# Fitting a minibinder to a mixed polar and nonpolar surface

How can a small protein cover exposed leucines while also accommodating the charged side chains and backbone groups around them? Nonpolar surface favors burial, but polar groups that lose their water need new partners. This is the problem posed by a site on an ABC transporter substrate-binding protein from Actinomycetes.

Target sequence: MSIKVRAAGAGLAVLLALTACGSTGSDSVQEGSKTSTTADISEGVQPDPAAVALLPQSVKDKGELSVAMDLHYPPTTFLAEDNTTAIGLNPDISRLVAKKLGLKLKFVDTKFDTIVPGLDGGRFDFTATTMSKTEDRLKVLDMIDYFRAGNSVAAAAGNPLNLTVETLCGKNIAVTQGSTGQLLRLPALNEQTCTSKGQPAINAVTLPNIQDALVQLHSKRIDGILYDTTSLGWAEKQQPGSFTILGRVNVGSSDLTAVGLKKGSPLTPAFQKALQSVLETPEYKESLETWGLGSGAITDAKLN

Starting minibinder, 74 residues: QKSVSFDKLYEVAQGLTVKQIIDIAVERLGIEYLRDKLLSVAADFSDEEAIRILARSLYNNFIDVAEYIVKKYG

This is the structural model for those sequences.
């Protein structure tokens, strides 16, 4: 009937990468390594006095921020194997901001489609859940940039065809059925790098999910995959060297994701200052690398 | 093979905005939840470039939507 939930929800097809890395809640994996990837990177981080000075007194008095997250999207936003601890890029960023503000942090597990109404209704103070900026969201939220999700191209392990994101002409490149990759990103990449230059068009191969695409890439039935940078980065982290990430595509350069607060929140000036401070820490880059997202780093916490 | 040519689709699409083309596509494909992300990606291009790319995509991937556009707006 309707072709719903297939694109973004299929970013959770990366659950297949989690399946490849995980056991069924058993702690049968080697000790130490997993503990270090779930460590609280904010532990030694000090407040930023300039950010603290901007806090409303009522927030200082409460001493705590609440953050809404949809905890079902590794590697950005999910639960540890204990099924209670929030881990990923977004919990890391939220803990860092809370430290920069000198505040405690409370996580509120919230379905994505209820987050914006919840912010507007004051049920929690902010969201950090890899939320794209949209016209409708900007009408009701203050949004501050912190990460560039974007899309990347993957090639087979070792990149035996010596491909780059600019040299895919005539190649078989997978996209997910009903995704922005199928509708616009791969067509745009093809126009920019191939057909506008008189080169053979990229052959789009439409597949239902990333797991099928990875299987076909491994068997060399396709030459590459265009997909979410976050999901490719995590899949490669879970199985290092199983494929090669060629790099980010220049299509969707405005694919910055942002923290959301209720529009006009008195917290926004302090939050923006704290988030800018976070972007300047080594812990920000460390978190990105931990989750396989290093290419998504930005330098400006722009308020939109 | 196809009931419309790319050239005819592109001619008709040039009379529409990027937003109109995206709105038509996502509504007919049942993927309206992608509308704003598609608009964001399209904003990387001039309107003329975005329209050409979208027309090519619809022609190659979603011929029924391309046929609808030509029939209704041609």
């Amino acid at each position: 009937m309707s072709i719903k939930v297939r694109a973004a929800g299929a970013g959770l097809a990366v659950l297949l990468a989690l399946t490849a890395c995980g056991s069924t809640g058993s702690d049968s994996v080697q000790e130490g390594s997993k503990t270090s990837t779930t460590a609280d990177i904010s532990e030694g981080v000090q407040p930023d006095p300039a950010a603290v000075a901007l806090l409303p007194q009522s927030v200082k008095d409460k001493g705590e921020l609440s953050v809404a997250m949809d905890l079902h999207y590794p590697p950005t936003t999910f639960l540890a194997e204990d099924n209670t601890t929030a881990i990923g890029l977004n919990p890391d960023i939220s803990r860092l901001v809370a430290k920069k503000l000198g505040l405690k942090l409370k996580f509120v597990d919230t379905k994505f489609d209820t987050i914006v109404p919840g912010l507007d209704g004051g049920r929690f103070d902010f969201t950090a859940t890899t939320m794209s900026k949209t016209e409708d969201r900007l009408k009701v939220l203050d949004m501050i940039d912190y990460f560039r999700a974007g899309n990347s191209v993957a090639a087979a392990a070792g990149n035996p065809l010596n491909l780059t994101v600019e040299t895919l002409c005539g190649k078989n490149i997978a996209v997910t059925q009903g995704s922005t990759g199928q509708l616009l990103r791969l067509p745009a990449l093809n126009e920019q790098t191939c057909t506008s230059k008189g080169q053979p068009a990229i052959n789009a191969v439409t597949l239902p999910n990333i797991q099928d695409a990875l299987v076909q890439l491994h068997s060399k039935r396709i030459d590459g995959i265009l997909y979410d940078t976050t999901s490719l980065g995590w899949a490669e982290k879970q199985q290092p060297g199983s494929f090669t990430i060629l790099g980010r595509v220049n299509v969707g350069s405005s694919d910055l994701t942002a923290v959301g607060l209720k529009k006009g929140s008195p917290l926004t000036p302090a939050f923006q200052k704290a988030l800018q401070s976070v972007l300047e820490t080594p812990e920000y880059k460390e978190s990105l690398e931990t989750w396989g997202l290093g290419s998504g780093a930005i330098t400006d916490a722009k308020l939109n | 093979q196809k009931s419309v040519s790319f050239d005819k689709l592109y001619e008709v699409a040039q009379g529409l905005t990027v937003k109109q083309i995206i709105d038509i596509a996502v509504e007919r494909l049942g993927i309206e939840y992608l509308r704003d992300k598609l608009l964001s990606v399209a904003a990387d291009f001039s309107d003329e470039e975005a329209i050409r790319i979208l027309a090519r995509s619809l022609y190659n991937n979603f011929i029924d939507v391309a046929e609808y556009i030509v029939k209704k707006y041609g």

All structures and binding effects described here are computed, and none is measured. Each trial makes one substitution in the running best, which is initially the starting design.

## 1. What does changing glutamine 20 to glutamate do?

Predicted binding is much weaker. Position 20 lies in the binder's second helix, where neither side chain keeps a contact with the target. The substitution adds a negative charge, and elsewhere binder Asp44 loses a hydrogen bond to target Ser253, but the local contacts do not explain so large an effect.

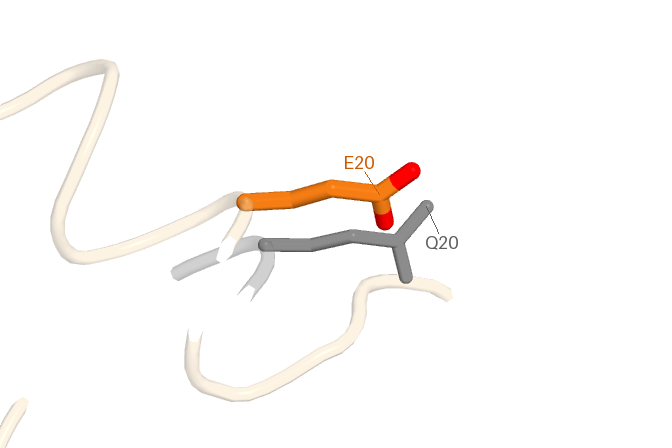
Glutamine 20 to glutamate, with the old side chain gray and the new one orange; target residues, blue in close-ups, are too distant to appear here. Here and below, any dashes link polar atoms that lie close in one sampled model; a bond that most other predictions lack is treated as absent in the text.

## 2. How does phenylalanine 62 to leucine fare?

It is expected to reduce affinity sharply. From a binder loop, Phe62 rests against target Gln182 and Leu183, whereas leucine reaches only Leu183. Both side chains are nonpolar, so the breadth of the aromatic ring is probably what matters.

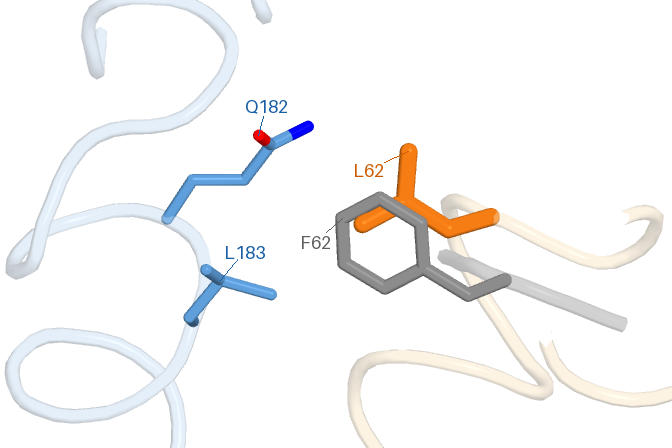
Phenylalanine 62 to leucine, beside target Gln182 and Leu183.

## 3. What follows from leucine 34 to lysine?

Computed binding goes up, and Lys34 joins the running best. In the binder's third helix, Leu34 lies against target Ser179 and Thr180, while lysine meets Gly178 instead. Binder Ile31 also reaches that glycine, and binder Asp36 gains a salt bridge to target Arg137, although some other contacts lapse. A flexible chain with a charged tip may suit this polar target loop.

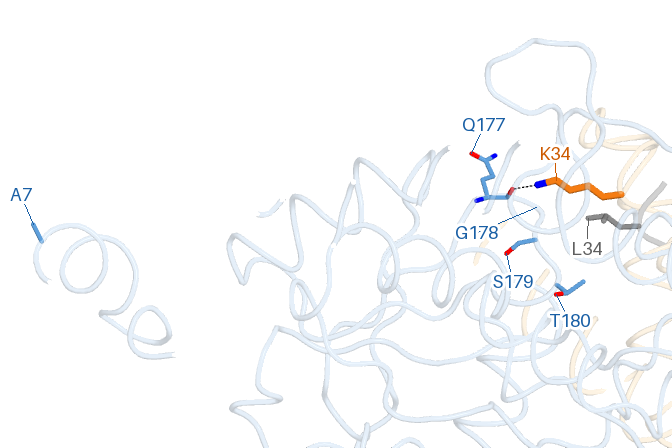
Leucine 34 to lysine, with target Gln177, Gly178, Ser179 and Thr180.

## 4. What is the effect of leucine 58 to valine?

Predicted binding is about the same, and the running best keeps leucine. Leu58, in the binder's fourth helix, only grazes target Leu183, and the shorter valine has no lasting contact. There seems to be little interaction here to lose.

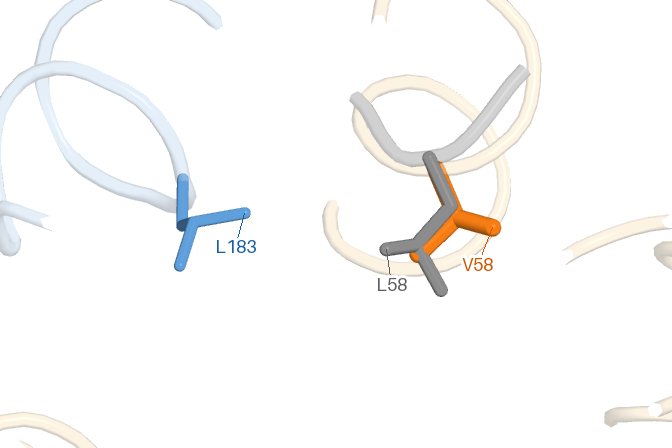
Leucine 58 to valine, near target Leu183.

## 5. What happens on changing valine 41 to serine?

The substitution is expected to hurt greatly. Val41, in the binder's third helix, nestles against target Thr180, Leu184 and Arg185, and serine retains only Thr180. A small hydroxyl-bearing side chain is probably poor cover for the target's leucine. Binder Asp44 gains a salt bridge to target Arg185, but also loses a hydrogen bond to target Ser253.

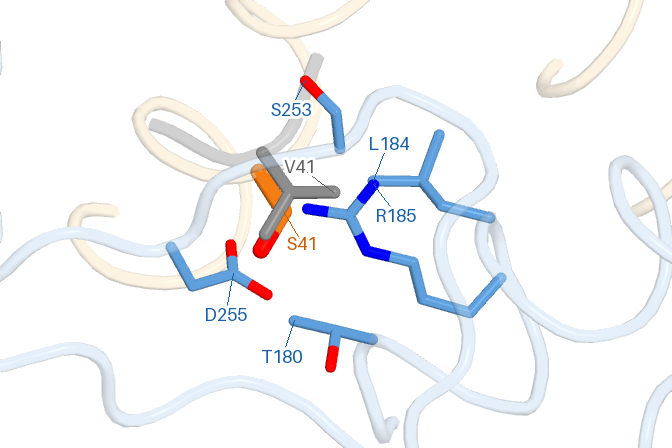
Valine 41 to serine, with target Thr180, Leu184 and Arg185.

## 6. How does leucine 38 to isoleucine compare?

Computed binding is essentially unchanged, so leucine stays. Leu38, in the binder's third helix, touches target Thr180 and Leu183, and isoleucine touches only Leu183. Keeping a similarly sized hydrocarbon against that leucine appears sufficient to match the running best.

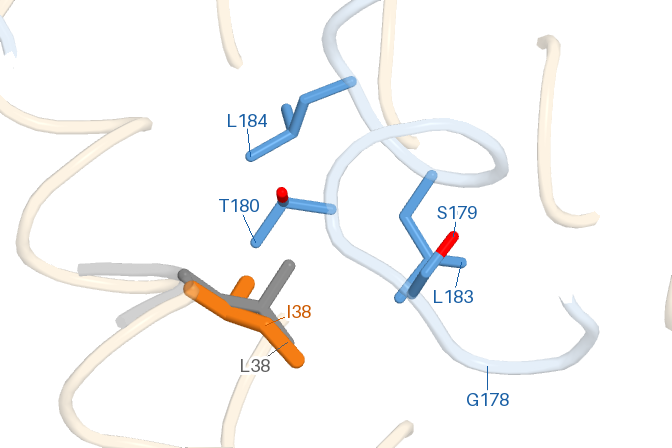
Leucine 38 to isoleucine, near target Thr180, Leu183 and Leu184.

## 7. What comes of alanine 42 to serine?

Predicted binding is weaker. Either residue, at this position in the binder's third helix, only brushes target Leu184, so the contacts offer no clear explanation. One possibility is that a hydroxyl is costly to place beside a nonpolar side chain.

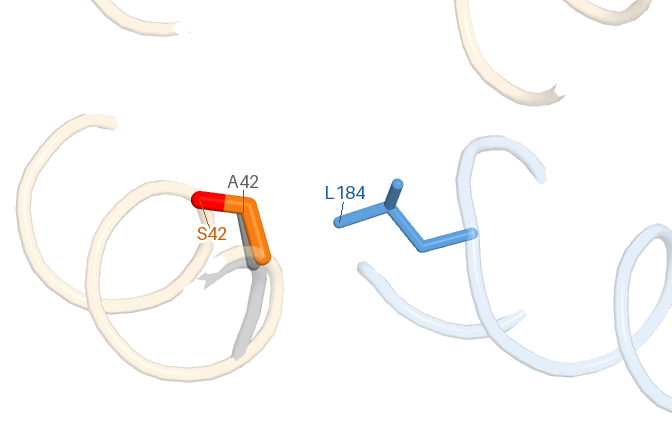
Alanine 42 to serine, beside target Leu184.

## 8. What does aspartate 44 to glutamate do?

Computed binding goes down steeply. Asp44, at the end of the binder's third helix, hydrogen-bonds to target Ser253 and Ser254, including the latter's backbone. Glutamate keeps a bond to Ser253 and forms a salt bridge with target Arg185, but gives up Ser254 and approaches the negative charge of target Asp255. Its extra methylene probably spoils a close fit to the serines.

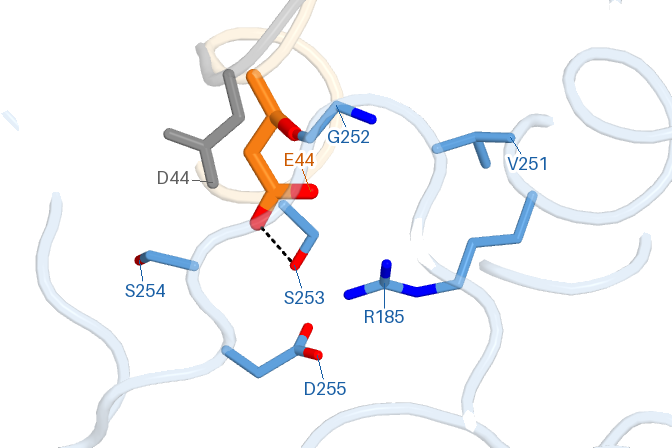
Aspartate 44 to glutamate, with target Arg185, Ser253, Ser254 and Asp255.

## 9. How does the design respond to leucine 38 to glutamine?

This is expected to reduce affinity greatly. Leucine contacts target Thr180 and Leu183, but the glutamine variant cannot be placed reliably on the target, so its contacts are unknown. A polar amide may be a poor partner for the target's leucine.

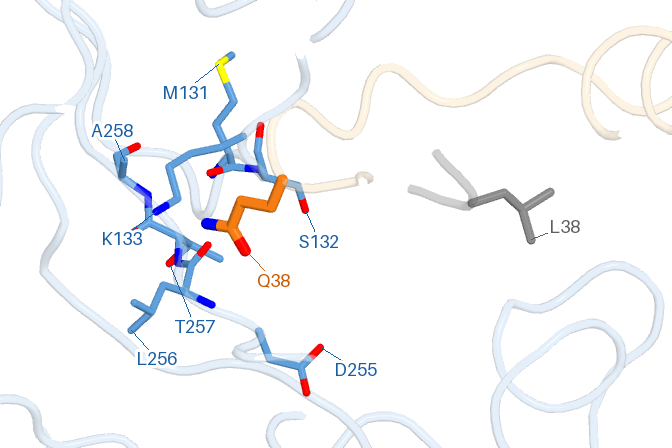
Leucine 38 to glutamine, overlaid on the earlier design's pose, with target residues including Ser132, Lys133 and Asp255.

## 10. What about leucine 38 to lysine?

Predicted binding is far weaker, and no dependable model of the complex emerges. If it sat where leucine does, against target Thr180 and Leu183, lysine would probably pay a penalty for partly burying its charge.

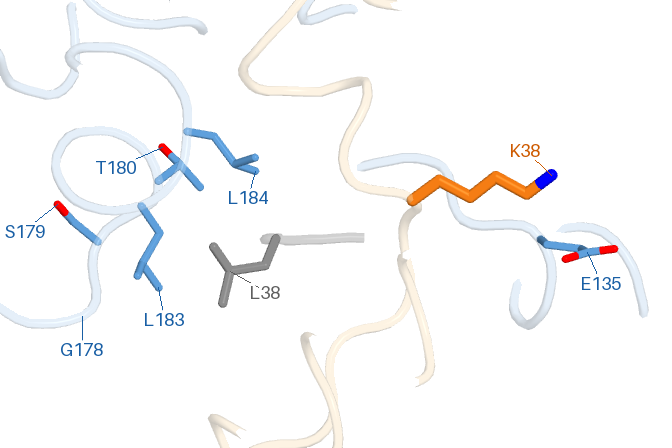
Leucine 38 to lysine, superimposed on the earlier design's pose, near target Thr180, Leu183 and Leu184.

## 11. How does leucine 38 to methionine fare?

It is expected to enhance affinity, and the running best now carries Met38 alongside Lys34. Methionine preserves leucine's contacts with target Thr180 and Leu183 and extends to Ser179. Its unbranched, flexible chain seems to add reach while remaining nonpolar. Nearby, binder Lys34 gains a hydrogen bond to the backbone of target Gly178, while binder Asp36 loses its salt bridge to target Arg137.

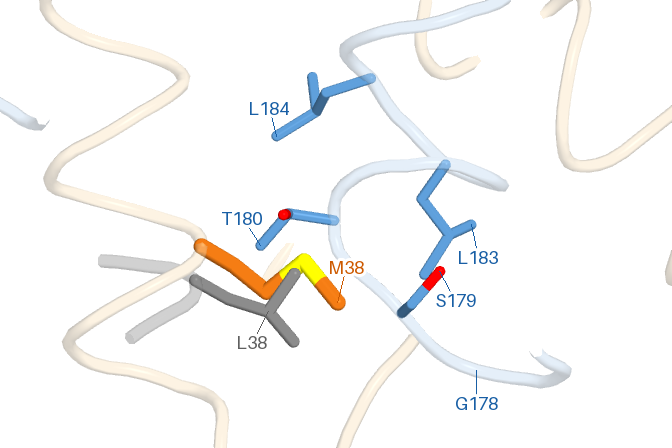
Leucine 38 to methionine, with target Gly178, Ser179, Thr180 and Leu183.

## 12. What is the effect of isoleucine 53 to valine?

Computed binding goes down a long way. In the binder's fourth helix, both residues touch target Leu184, Pro187 and Ala188, so their partners alone do not explain the drop. The smaller valine may fill the space less snugly. Among other shifts, binder Ala42 parts from target Leu184, and binder Lys37 and Asp44 lose hydrogen bonds to the target's backbone.

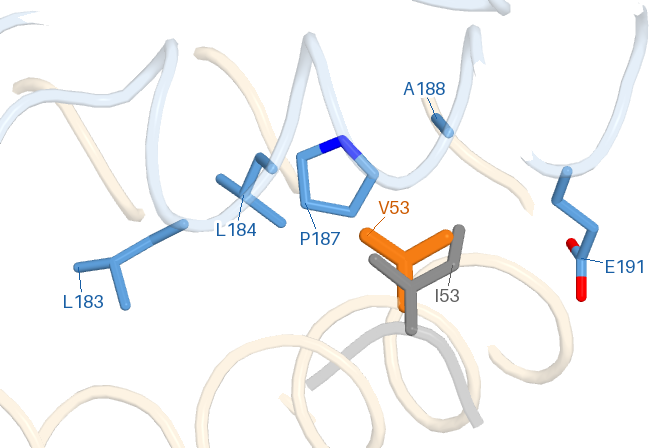
Isoleucine 53 to valine, beside target Leu184, Pro187 and Ala188.

## 13. What happens with lysine 34 to tyrosine?

The substitution is expected to hurt. Tyrosine lies against target Gly178 and Ser179 but lacks lysine's hydrogen bond to the Gly178 backbone. Since leucine also trails lysine here, flexibility or positive charge may count for more than nonpolar bulk.

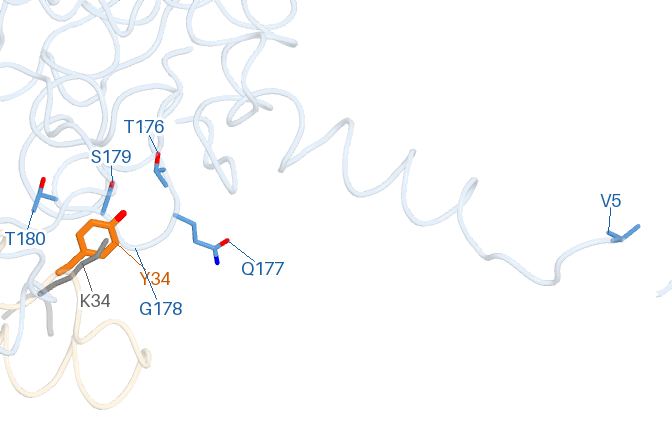
Lysine 34 to tyrosine, near target Gln177, Gly178 and Ser179.

## 14. What follows from alanine 42 to glutamate?

Predicted binding is much weaker. In the running best, Ala42 now sits against target Leu184, whereas the variant's position on the target is uncertain. Together with the serine result, this suggests that the spot tolerates added size or polarity poorly.

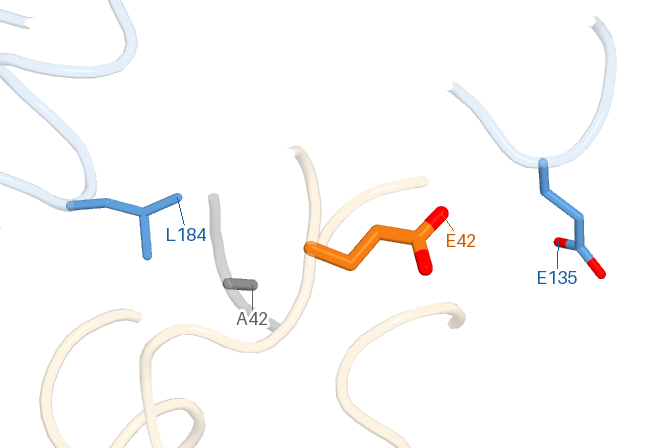
Alanine 42 to glutamate, placed on the earlier design's pose, with target Glu135 and Leu184.

## 15. How does arginine 52 to tyrosine compare?

It is expected to reduce affinity severely. Arg52, in the binder's fourth helix, lies against target Glu191 and forms a salt bridge with it. Neutral tyrosine cannot supply that charge pairing, which is a plausible cause, though the variant yields no trustworthy pose to inspect.

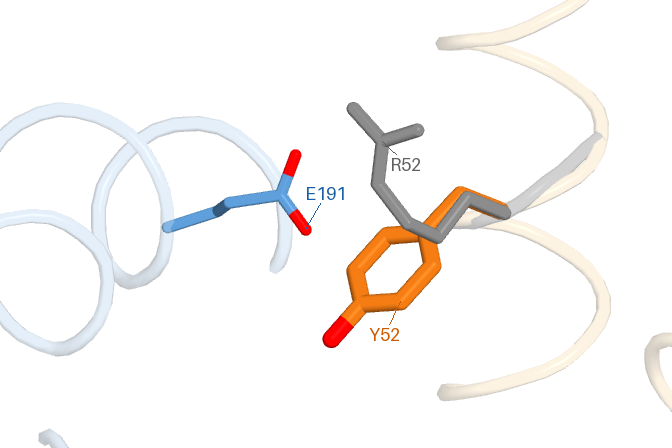
Arginine 52 to tyrosine, overlaid on the earlier design's pose, beside target Glu191.

## 16. What does aspartate 44 to glutamate do with Met38 in place?

Computed binding again goes down sharply. Aspartate now hydrogen-bonds to the side chains and backbone of target Ser253 and Ser254. Glutamate forms a salt bridge with target Arg185, but bonds to Ser253 only through its own backbone and no longer hydrogen-bonds to Ser254. Both acids lie near target Asp255, so lost hydrogen bonding fits the two glutamate trials better than charge repulsion does.

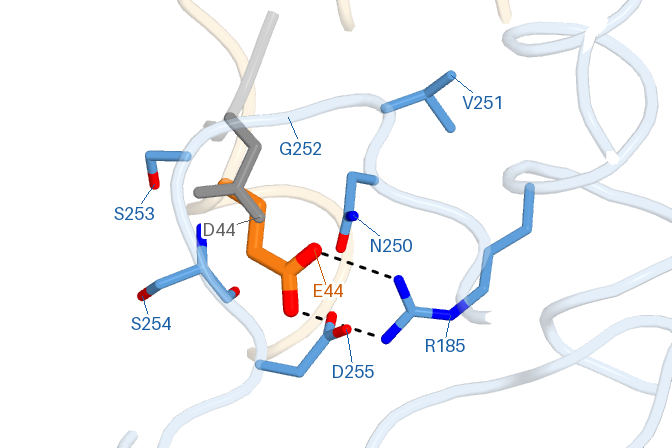
Aspartate 44 to glutamate, with target Arg185 and the stretch from Asn250 to Asp255.

## Which design comes out best?

The best design carries leucine 34 to lysine and leucine 38 to methionine. Its predicted binding is far stronger than that of the starting design, and its interface is modelled with confidence.

Final sequence: QKSVSFDKLYEVAQGLTVKQIIDIAVERLGIEYKRDKMLSVAADFSDEEAIRILARSLYNNFIDVAEYIVKKYG

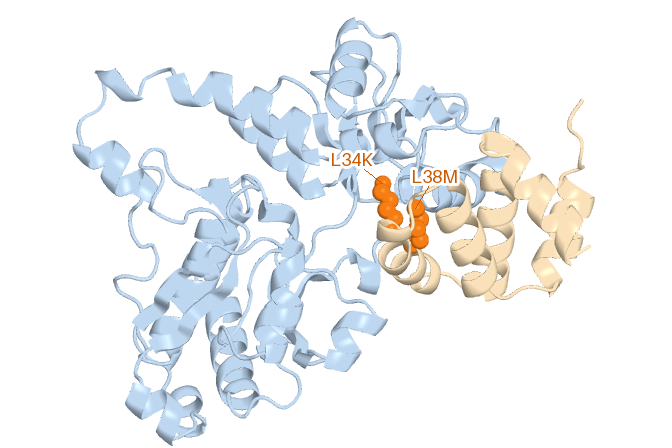
The final complex, with the target pale blue, the binder pale orange and the substituted side chains, Lys34 and Met38, as orange spheres.

## What does this target want from a binder?

The predictions favor close nonpolar cover over target Leu183, Leu184, Pro187 and Ala188. On the binder, that means flexible methionine at 38, valine at 41, small alanine at 42, the full bulk of isoleucine at 53 and an aromatic ring at 62.

Around that patch, they favor specific polar partners: binder Lys34 at the backbone of target Gly178, the short binder Asp44 at target Ser253 and Ser254, and binder Arg52 opposite target Glu191.

They argue against polar side chains at binder positions 38, 41 and 42, smaller ones at 53 and 62, and, for unclear reasons, glutamate at 20. They also disfavor lengthening the acid at 44, even though it gains a salt bridge.